# A Helical Minibinder Against a YigZ Family Protein: A Worked Example

Target, a bacterial YigZ family protein (possibly one domain of it): MFALSQEALYEEEIKKSRFIVKAAGVSSPEAAMAFLEKVRETRATHNCWAYRIGQEYRFSDDGEPGGTAGRPILNAIEKQDIDGVVVVVVRYFGGIKLGAGGLSRAYGGCAAKCLQQAKLERIVPKAQVHLQVGFDHIGSLYAIIDQFGAIKLAETYTDSGLDIRLQIDRAKRQTLVTALADASGGSIRLLEGC
Starting binder, a 79-residue minibinder: SRSERRRLRRLFEKLFEAMLAAFDKFKKKPPSGTIAELFREMHEPLREVLEEVGGNKEFRRLFARFFQSAMERFERRLQ

Predicted structure:
């Protein structure tokens, strides 16, 4: 599973029609629609699009014949194994009709080429760490959290110290725990379930 | 005892003053790792509070309530 690390752009002319593809990473349907409004061109013949965010997807043919644009764009997203993405394909009609099959191949193909050239990053598996530490080690704990780029999910100061939940790359989890144990002289308490 | 409670309150005040001083300093020149740096700035007053609290369960509960509230306020002001 991959995500876009930056916006992507692709252009192609097919039988005199100009296809402009713009893609972005998005975390919600609202963000996908905001991107569409930002990049749609009202002078264009069609502004077709699709998005996929987890299990949620939508697409639009924007006046093209049914099934000839939005679905092909969505299929291109799925074939590239990309998540959290919106793809907009702007078409300027060039005077030569492509037919339903031609349109499907044009929209799907341009979307696929845009996504194939995009800068992608693998979605990294995450792990949570739940631990407790005495007051005398909280400063060192935060320094190590910052060093590892771990994300604080929740914290509570108790009568014995700090109770904290972290998110970190799964591959870094053991190294983080070792560093915390070393810095605290082994006094941290891990509360993760089996 | 009444004298232990008065001393504890003075130590809480000293700790809170150290936190406010750190906030003023960080607001002007925010450090990388702000919470880690806060604990460096309040190291001595925090140590003094923890020594006075010791194993006293009532004092530990008072401190936990105080410190949770103070840290929440500190972090909100840095946002």
């Amino acid at each position: 599973m991959f995500a876009l690390s930056q916006e992507a752009l692709y252009e192609e002319e097919i039988k005199k029609s100009r296809f402009i593809v713009k893609a972005a990473g998005v975390s919600s349907p609202e963000a996908a629609m905001a991107f569409l409004e930002k990049v749609r061109e009202t002078r264009a013949t069609h502004n077709c699009w699709a998005y996929r965010i987890g299990q949620e997807y939508r697409f639009s043919d924007d006046g093209e014949p049914g099934g000839t644009a939005g679905r092909p764009i969505l299929n291109a997203i799925e074939k590239q194994d990309i998540d959290g993405v919106v793809v907009v394909v702007v078409r300027y009609f060039g005077g030569i009709k492509l037919g339903a099959g031609g349109l499907s191949r044009a929209y799907g193909g341009c979307a696929a080429k845009c996504l194939q050239q995009a800068k992608l990053e693998r979605i990294v598996p995450k792990a949570q760490v739940h631990l407790q530490v005495g007051f005398d080690h909280i400063g060192s704990l935060y320094a190590i959290i910052d060093q590892f780029g771990a994300i604080k999910l929740a914290e509570t100061y108790t009568d014995s110290g700090l109770d904290i939940r972290l998110q970190i790359d799964r591959a870094k989890r053991q190294t983080l725990v070792t560093a915390l144990a070393d810095a605290s002289g082994g006094s941290i308490r891990l509360l993760e379930g089996c | 005892s009444r004298s232990e409670r008065r001393r504890l309150r003075r130590l809480f005040e000293k700790l809170f003053e150290a936190m406010l001083a750190a906030f003023d300093k960080f607001k002007k020149k925010p450090p990388s790792g702000t919470i880690a740096e806060l604990f460096r700035e309040m190291h001595e007053p925090l140590r003094e509070v923890l020594e006075e609290v010791g194993g006293n369960k009532e004092f530990r509960r008072l401190f936990a309530r105080f410190f949770q509230s103070a840290m929440e306020r500190f972090e909100r002001r840095l946002q």

No one measured binding here; every structure and every effect described below was computed by a structure prediction model.

The site combined greasy, aromatic and charged features. One target helix presented I138, G139, Y142, A143 and D146, and the loop just before it held F135 and D136. Nearby strands carried K152, E155, T156 and Y157, followed by the loop residues T158 and D159.

The starting binder met this surface with its second and third helices. On helix 2, I35 and A36 lay against the target's Y142, with A36 also touching A143; F39 reached I138, G139 and Y157, and L50 touched F135. On helix 3, F63 and F67 contacted F135, and F67 and M71 covered Y157. Q68 hydrogen-bonded to the backbone of Y157, A64 rested on T158, and R60 lay against D159. E75 formed a salt bridge with K152 while sitting close to the like-charged E155. This design was the first incumbent.

1. The first mutant carried A64M, and the modelled interface deteriorated badly. In the incumbent, A64 on helix 3 was a small side chain resting on the target's T158. With methionine there, the model no longer gave a placement that could be trusted, so no new contacts can be described. The likely problem was size: a long side chain where only a methyl group had fitted. The incumbent stayed.

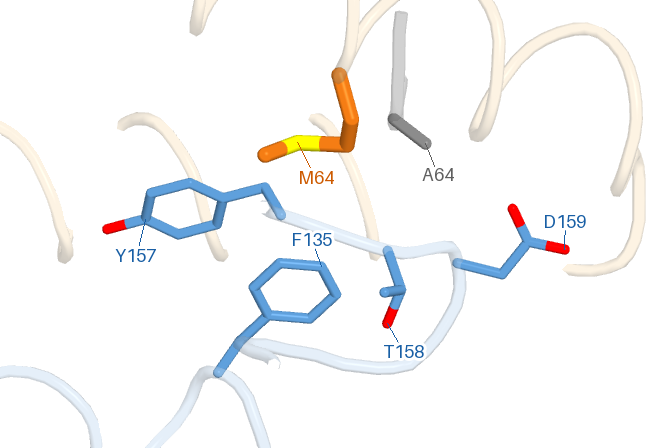
Close-up of A64M, with the old side chain in gray, the new one in orange and the target's F135, Y157, T158 and D159 in blue. Here and below, any dashes link polar atoms that lie close in one sampled model; a bond that most other predictions lack is treated as absent in the text.

2. F67Y was predicted to be very harmful. The binder's F67, also on helix 3, had touched two aromatic target residues, F135 and Y157. Tyrosine keeps the ring and adds only a hydroxyl, yet the model lost its reliable placement of the binder. A plausible reading is that the added polar group was unwelcome in a largely nonpolar contact. The incumbent was unchanged.

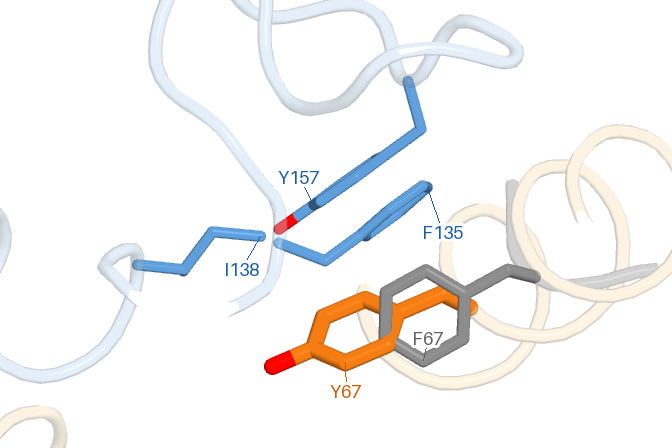
Close-up of F67Y, with the target's F135, I138 and Y157.

3. A36G was expected to hurt, though less drastically than the two mutations before it. A36 on helix 2 had made contact with the target's Y142 and A143. Glycine has no side chain beyond a hydrogen, and all that remained was a marginal touch on Y142. The loss of the methyl group's nonpolar contact probably accounts for the decline. The incumbent was kept.

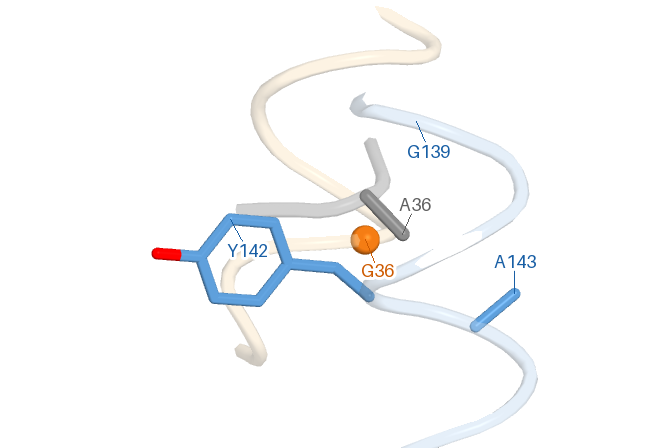
Close-up of A36G, with the target's G139, Y142 and A143.

4. With F67M, the modelled interface improved plainly. The mutation returned to position 67, this time exchanging the aromatic ring for a flexible, nonpolar chain. M67 kept its contact with the target's Y157 but gave up F135, and the binder's F39 lost its own contact with Y157. The gain therefore came despite fewer listed contacts, which do not explain it. Methionine did at least keep the position nonpolar, unlike tyrosine. The F67M mutant became the new incumbent.

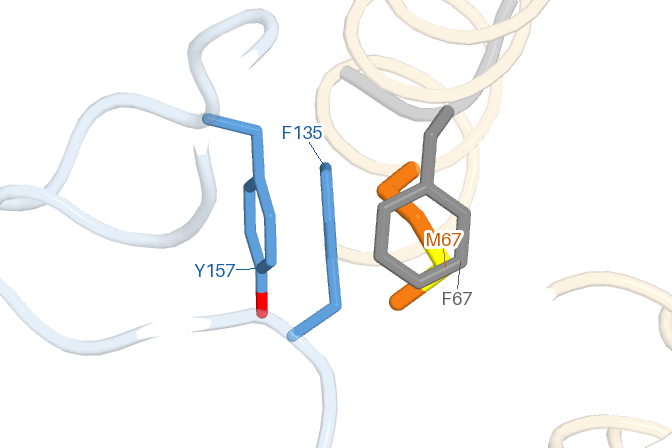
Close-up of F67M, with the target's F135 and Y157.

5. Q68Y, tested on the F67M background, was predicted to be very harmful. Q68 on helix 3 had done two things at once: its side chain hydrogen-bonded to the backbone of the target's Y157 and also lay against that residue. Once tyrosine replaced it, the model could not settle on a dependable pose. The bulkier ring probably could not take glutamine's place there. The incumbent stood.

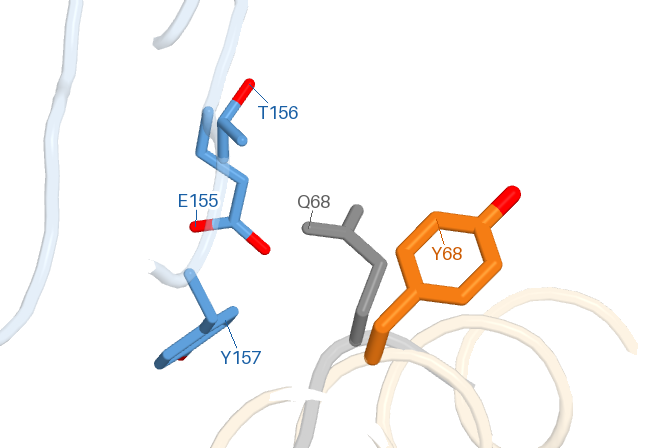
Close-up of Q68Y, with the variant laid onto the earlier design's pose and the target's E155, T156 and Y157 drawn.

6. E17Q was predicted to be harmless, leaving the interface about as good as before. Residue 17 is on helix 1 of the binder, and it had no steady contact with the target either as glutamate or as glutamine. Removing a negative charge this far from the contacts would be expected to matter little. The incumbent was retained.

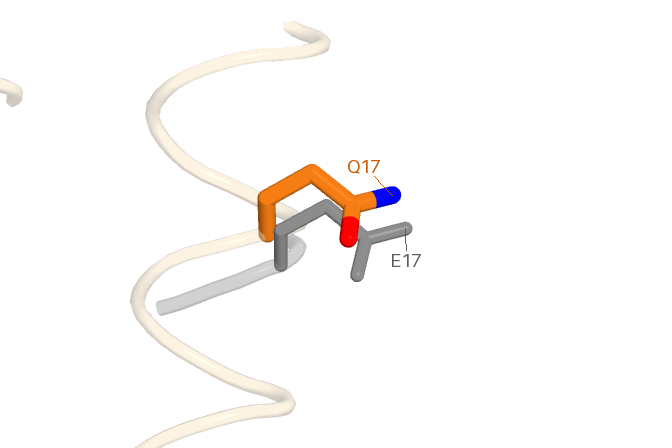
Close-up of E17Q, where no target residue is close enough to be drawn.

7. The modelled interface deteriorated with R60Q. In the incumbent, R60 on helix 3 lay against the target's D159 and hydrogen-bonded to its backbone. Glutamine still touched D159, but the hydrogen bond was gone. Losing that polar anchor is the likeliest cause, since the packing contact itself survived. R60 remained in the incumbent.

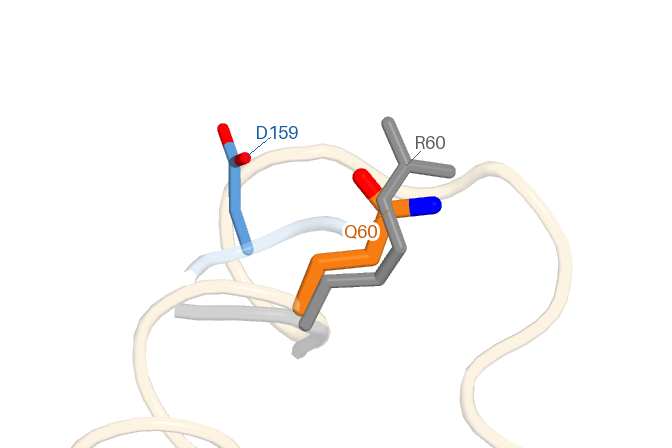
Close-up of R60Q, with the target's D159.

8. A64K was predicted to do great harm. On the F67M background, A64 touched the target's Y157 as well as T158. Lysine put a long, charged side chain at this snug position, and the model again failed to produce a pose worth trusting. Length is the feature lysine shares with the methionine tried earlier, so size remains the simplest explanation. The incumbent did not change.

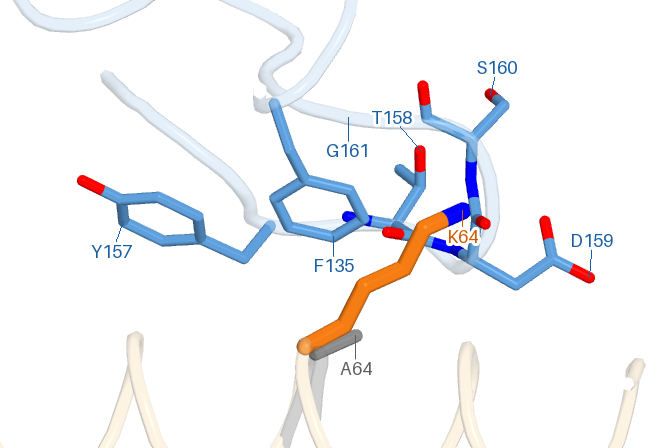
Close-up of A64K, with the variant laid onto the earlier design's pose and the target's F135, Y157, T158, D159, S160 and G161 drawn.

9. R61K made no real difference to the modelled interface. R61, on helix 3 beside R60, had only a marginal contact with the target's D159, and lysine had much the same. Because the mutation preserved the positive charge and the contact was slight to begin with, a neutral result is unsurprising. The incumbent carried on with R61.

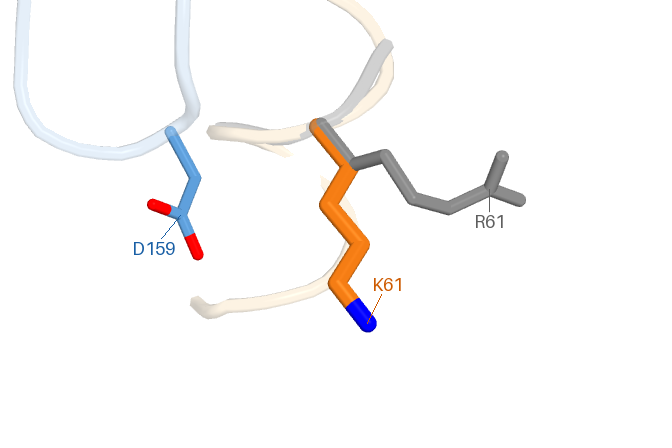
Close-up of R61K, with the target's D159.

10. A64Q was expected to hurt badly. This third substitution at position 64 offered a polar but uncharged side chain in place of the alanine that touched the target's Y157 and T158. Once more, no credible pose emerged. Nonpolar, charged and neutral polar replacements had now all failed here, and all were larger than alanine, which again points to limited room. The incumbent kept A64.

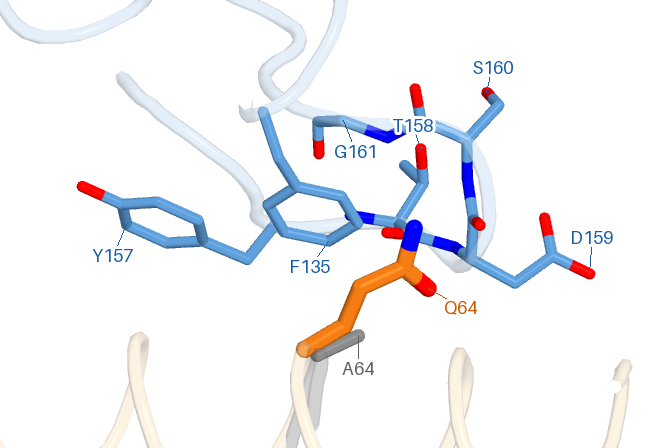
Close-up of A64Q, with the variant laid onto the earlier design's pose and the target's F135, Y157, T158, D159, S160 and G161 drawn.

11. L46Y was predicted to be helpful, by a plain margin. L46 on helix 2 had made no steady contact with the target. Y46 lay against the target's F135 and hydrogen-bonded to its backbone, while the binder's R60 also gained a contact with F135. Tyrosine probably suited this spot because it can offer an aromatic face and a polar group together. The mutant, carrying both F67M and L46Y, became the incumbent.

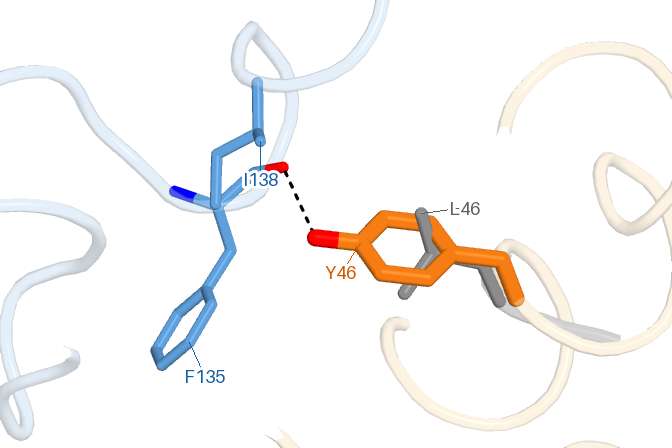
Close-up of L46Y, with the target's F135 and I138.

12. Q68V caused the modelled interface to deteriorate severely. Valine, unlike the tyrosine tried earlier at this position, still rested against the target's Y157. What disappeared was the hydrogen bond from the side chain of Q68 to the backbone of Y157. Valine cannot make such a bond, and its loss probably explains much of the harm. The incumbent kept its glutamine.

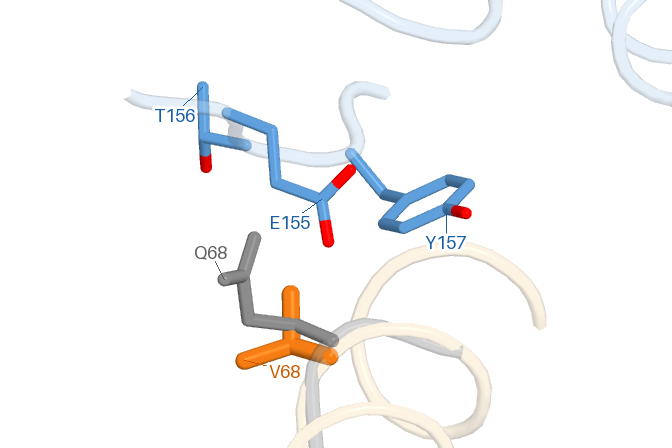
Close-up of Q68V, with the target's E155, T156 and Y157.

13. M67K was predicted to be very harmful. M67 had been lying against the target's Y157, and lysine replaced its nonpolar chain with one ending in a positive charge. The model then offered no reliable pose. Like the tyrosine tried before it, lysine brought polarity to a position where the nonpolar phenylalanine and methionine had both been accommodated. M67 stayed in the incumbent.

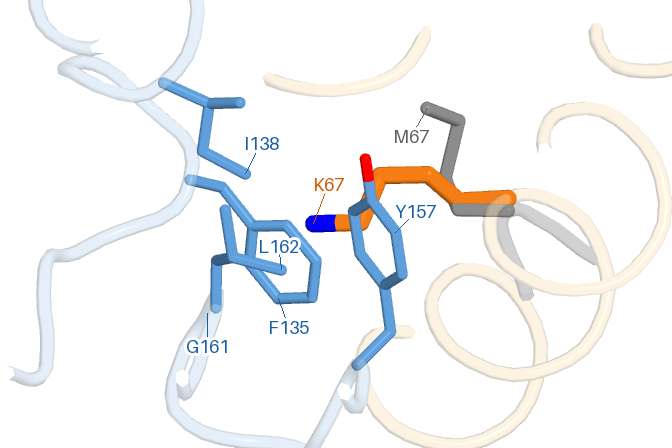
Close-up of M67K, with the variant laid onto the earlier design's pose and the target's F135, I138, Y157, G161 and L162 drawn.

14. F39Y left the prediction essentially level. F39 on helix 2 touched the target's I138, G139 and Y142, and Y39 held all three while adding a hydrogen bond to Y157. That extra bond brought no clear benefit; perhaps it was offset by the cost of placing a hydroxyl in a mostly nonpolar area. The incumbent continued with F39.

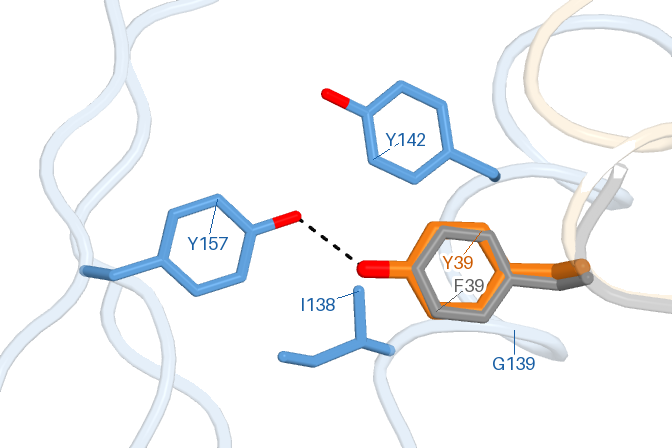
Close-up of F39Y, with the target's I138, G139, Y142 and Y157.

15. R61L was also predicted to be harmless. R61 was now lying against the target's D159, and leucine reduced this to a faint contact while removing the positive charge. Since neither lysine nor leucine shifted the outcome noticeably, the interface seems to depend little on this side chain. The incumbent held.

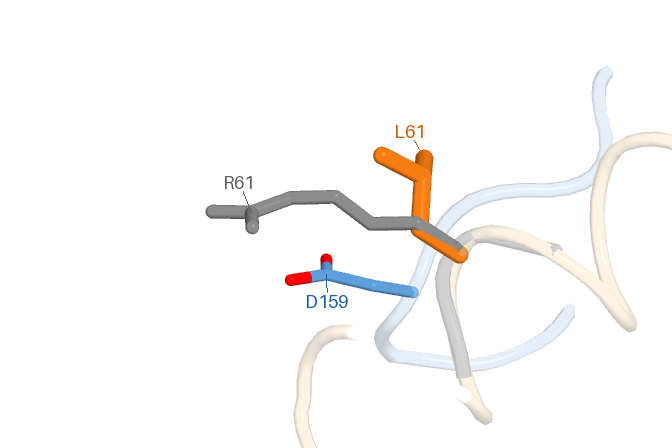
Close-up of R61L, with the target's D159.

16. E75Q changed little in the modelled interface. E75 on helix 3 had paired with the target's K152 in a salt bridge but sat near the like-charged E155. Q75 gave up the salt bridge and hydrogen-bonded to both residues instead. Losing an attraction and a repulsion together may have roughly balanced out. The incumbent was left as it was.

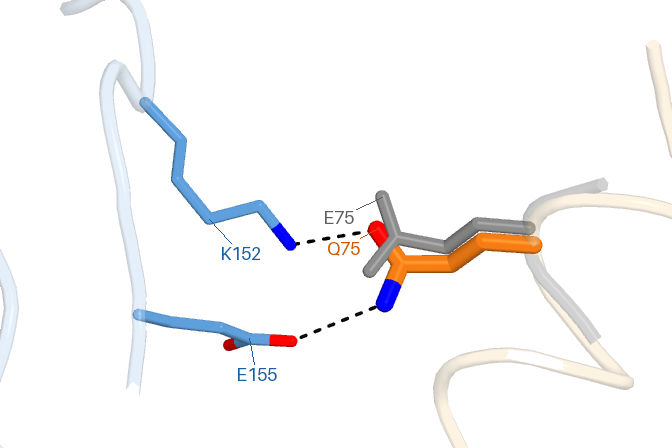
Close-up of E75Q, with the target's K152 and E155.

The best design overall was therefore the starting binder with F67M and L46Y, and its predicted interface was far better than the starting one: SRSERRRLRRLFEKLFEAMLAAFDKFKKKPPSGTIAELFREMHEPYREVLEEVGGNKEFRRLFARFMQSAMERFERRLQ

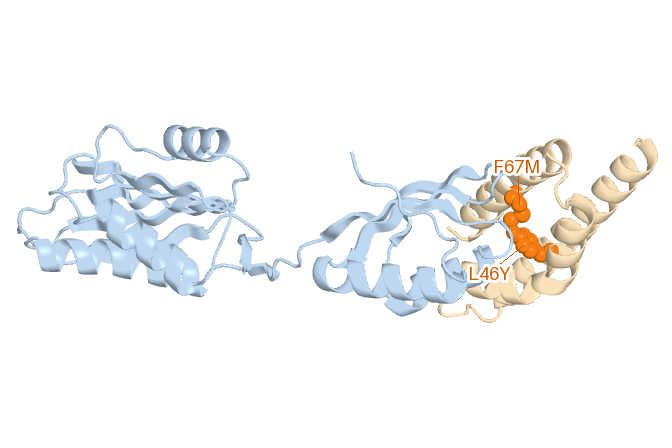
The whole final complex, with the target in pale blue, the binder in pale orange and the side chains that differ from the start shown as orange spheres.

What does this target want from a binder? The predictions favored a nonpolar helical face against F135, Y142 and Y157, edged by a few well-placed polar groups. Position 67 needed a nonpolar side chain, with methionine preferred to phenylalanine and both tyrosine and lysine to be avoided. Position 64 called for alanine, as every larger replacement failed. Position 36 also favored alanine over glycine.

Among the polar contacts, Q68 looked hard to replace, and R60 was better than glutamine beside D159. Tyrosine at position 46 was favored for its contact and hydrogen bond at F135. Position 39 accepted phenylalanine or tyrosine, position 75 accepted glutamate or glutamine, and positions 17 and 61 tolerated the changes tried. I35, L50, F63 and M71 also lined the modelled interface, but none was varied, so their importance remains an open question.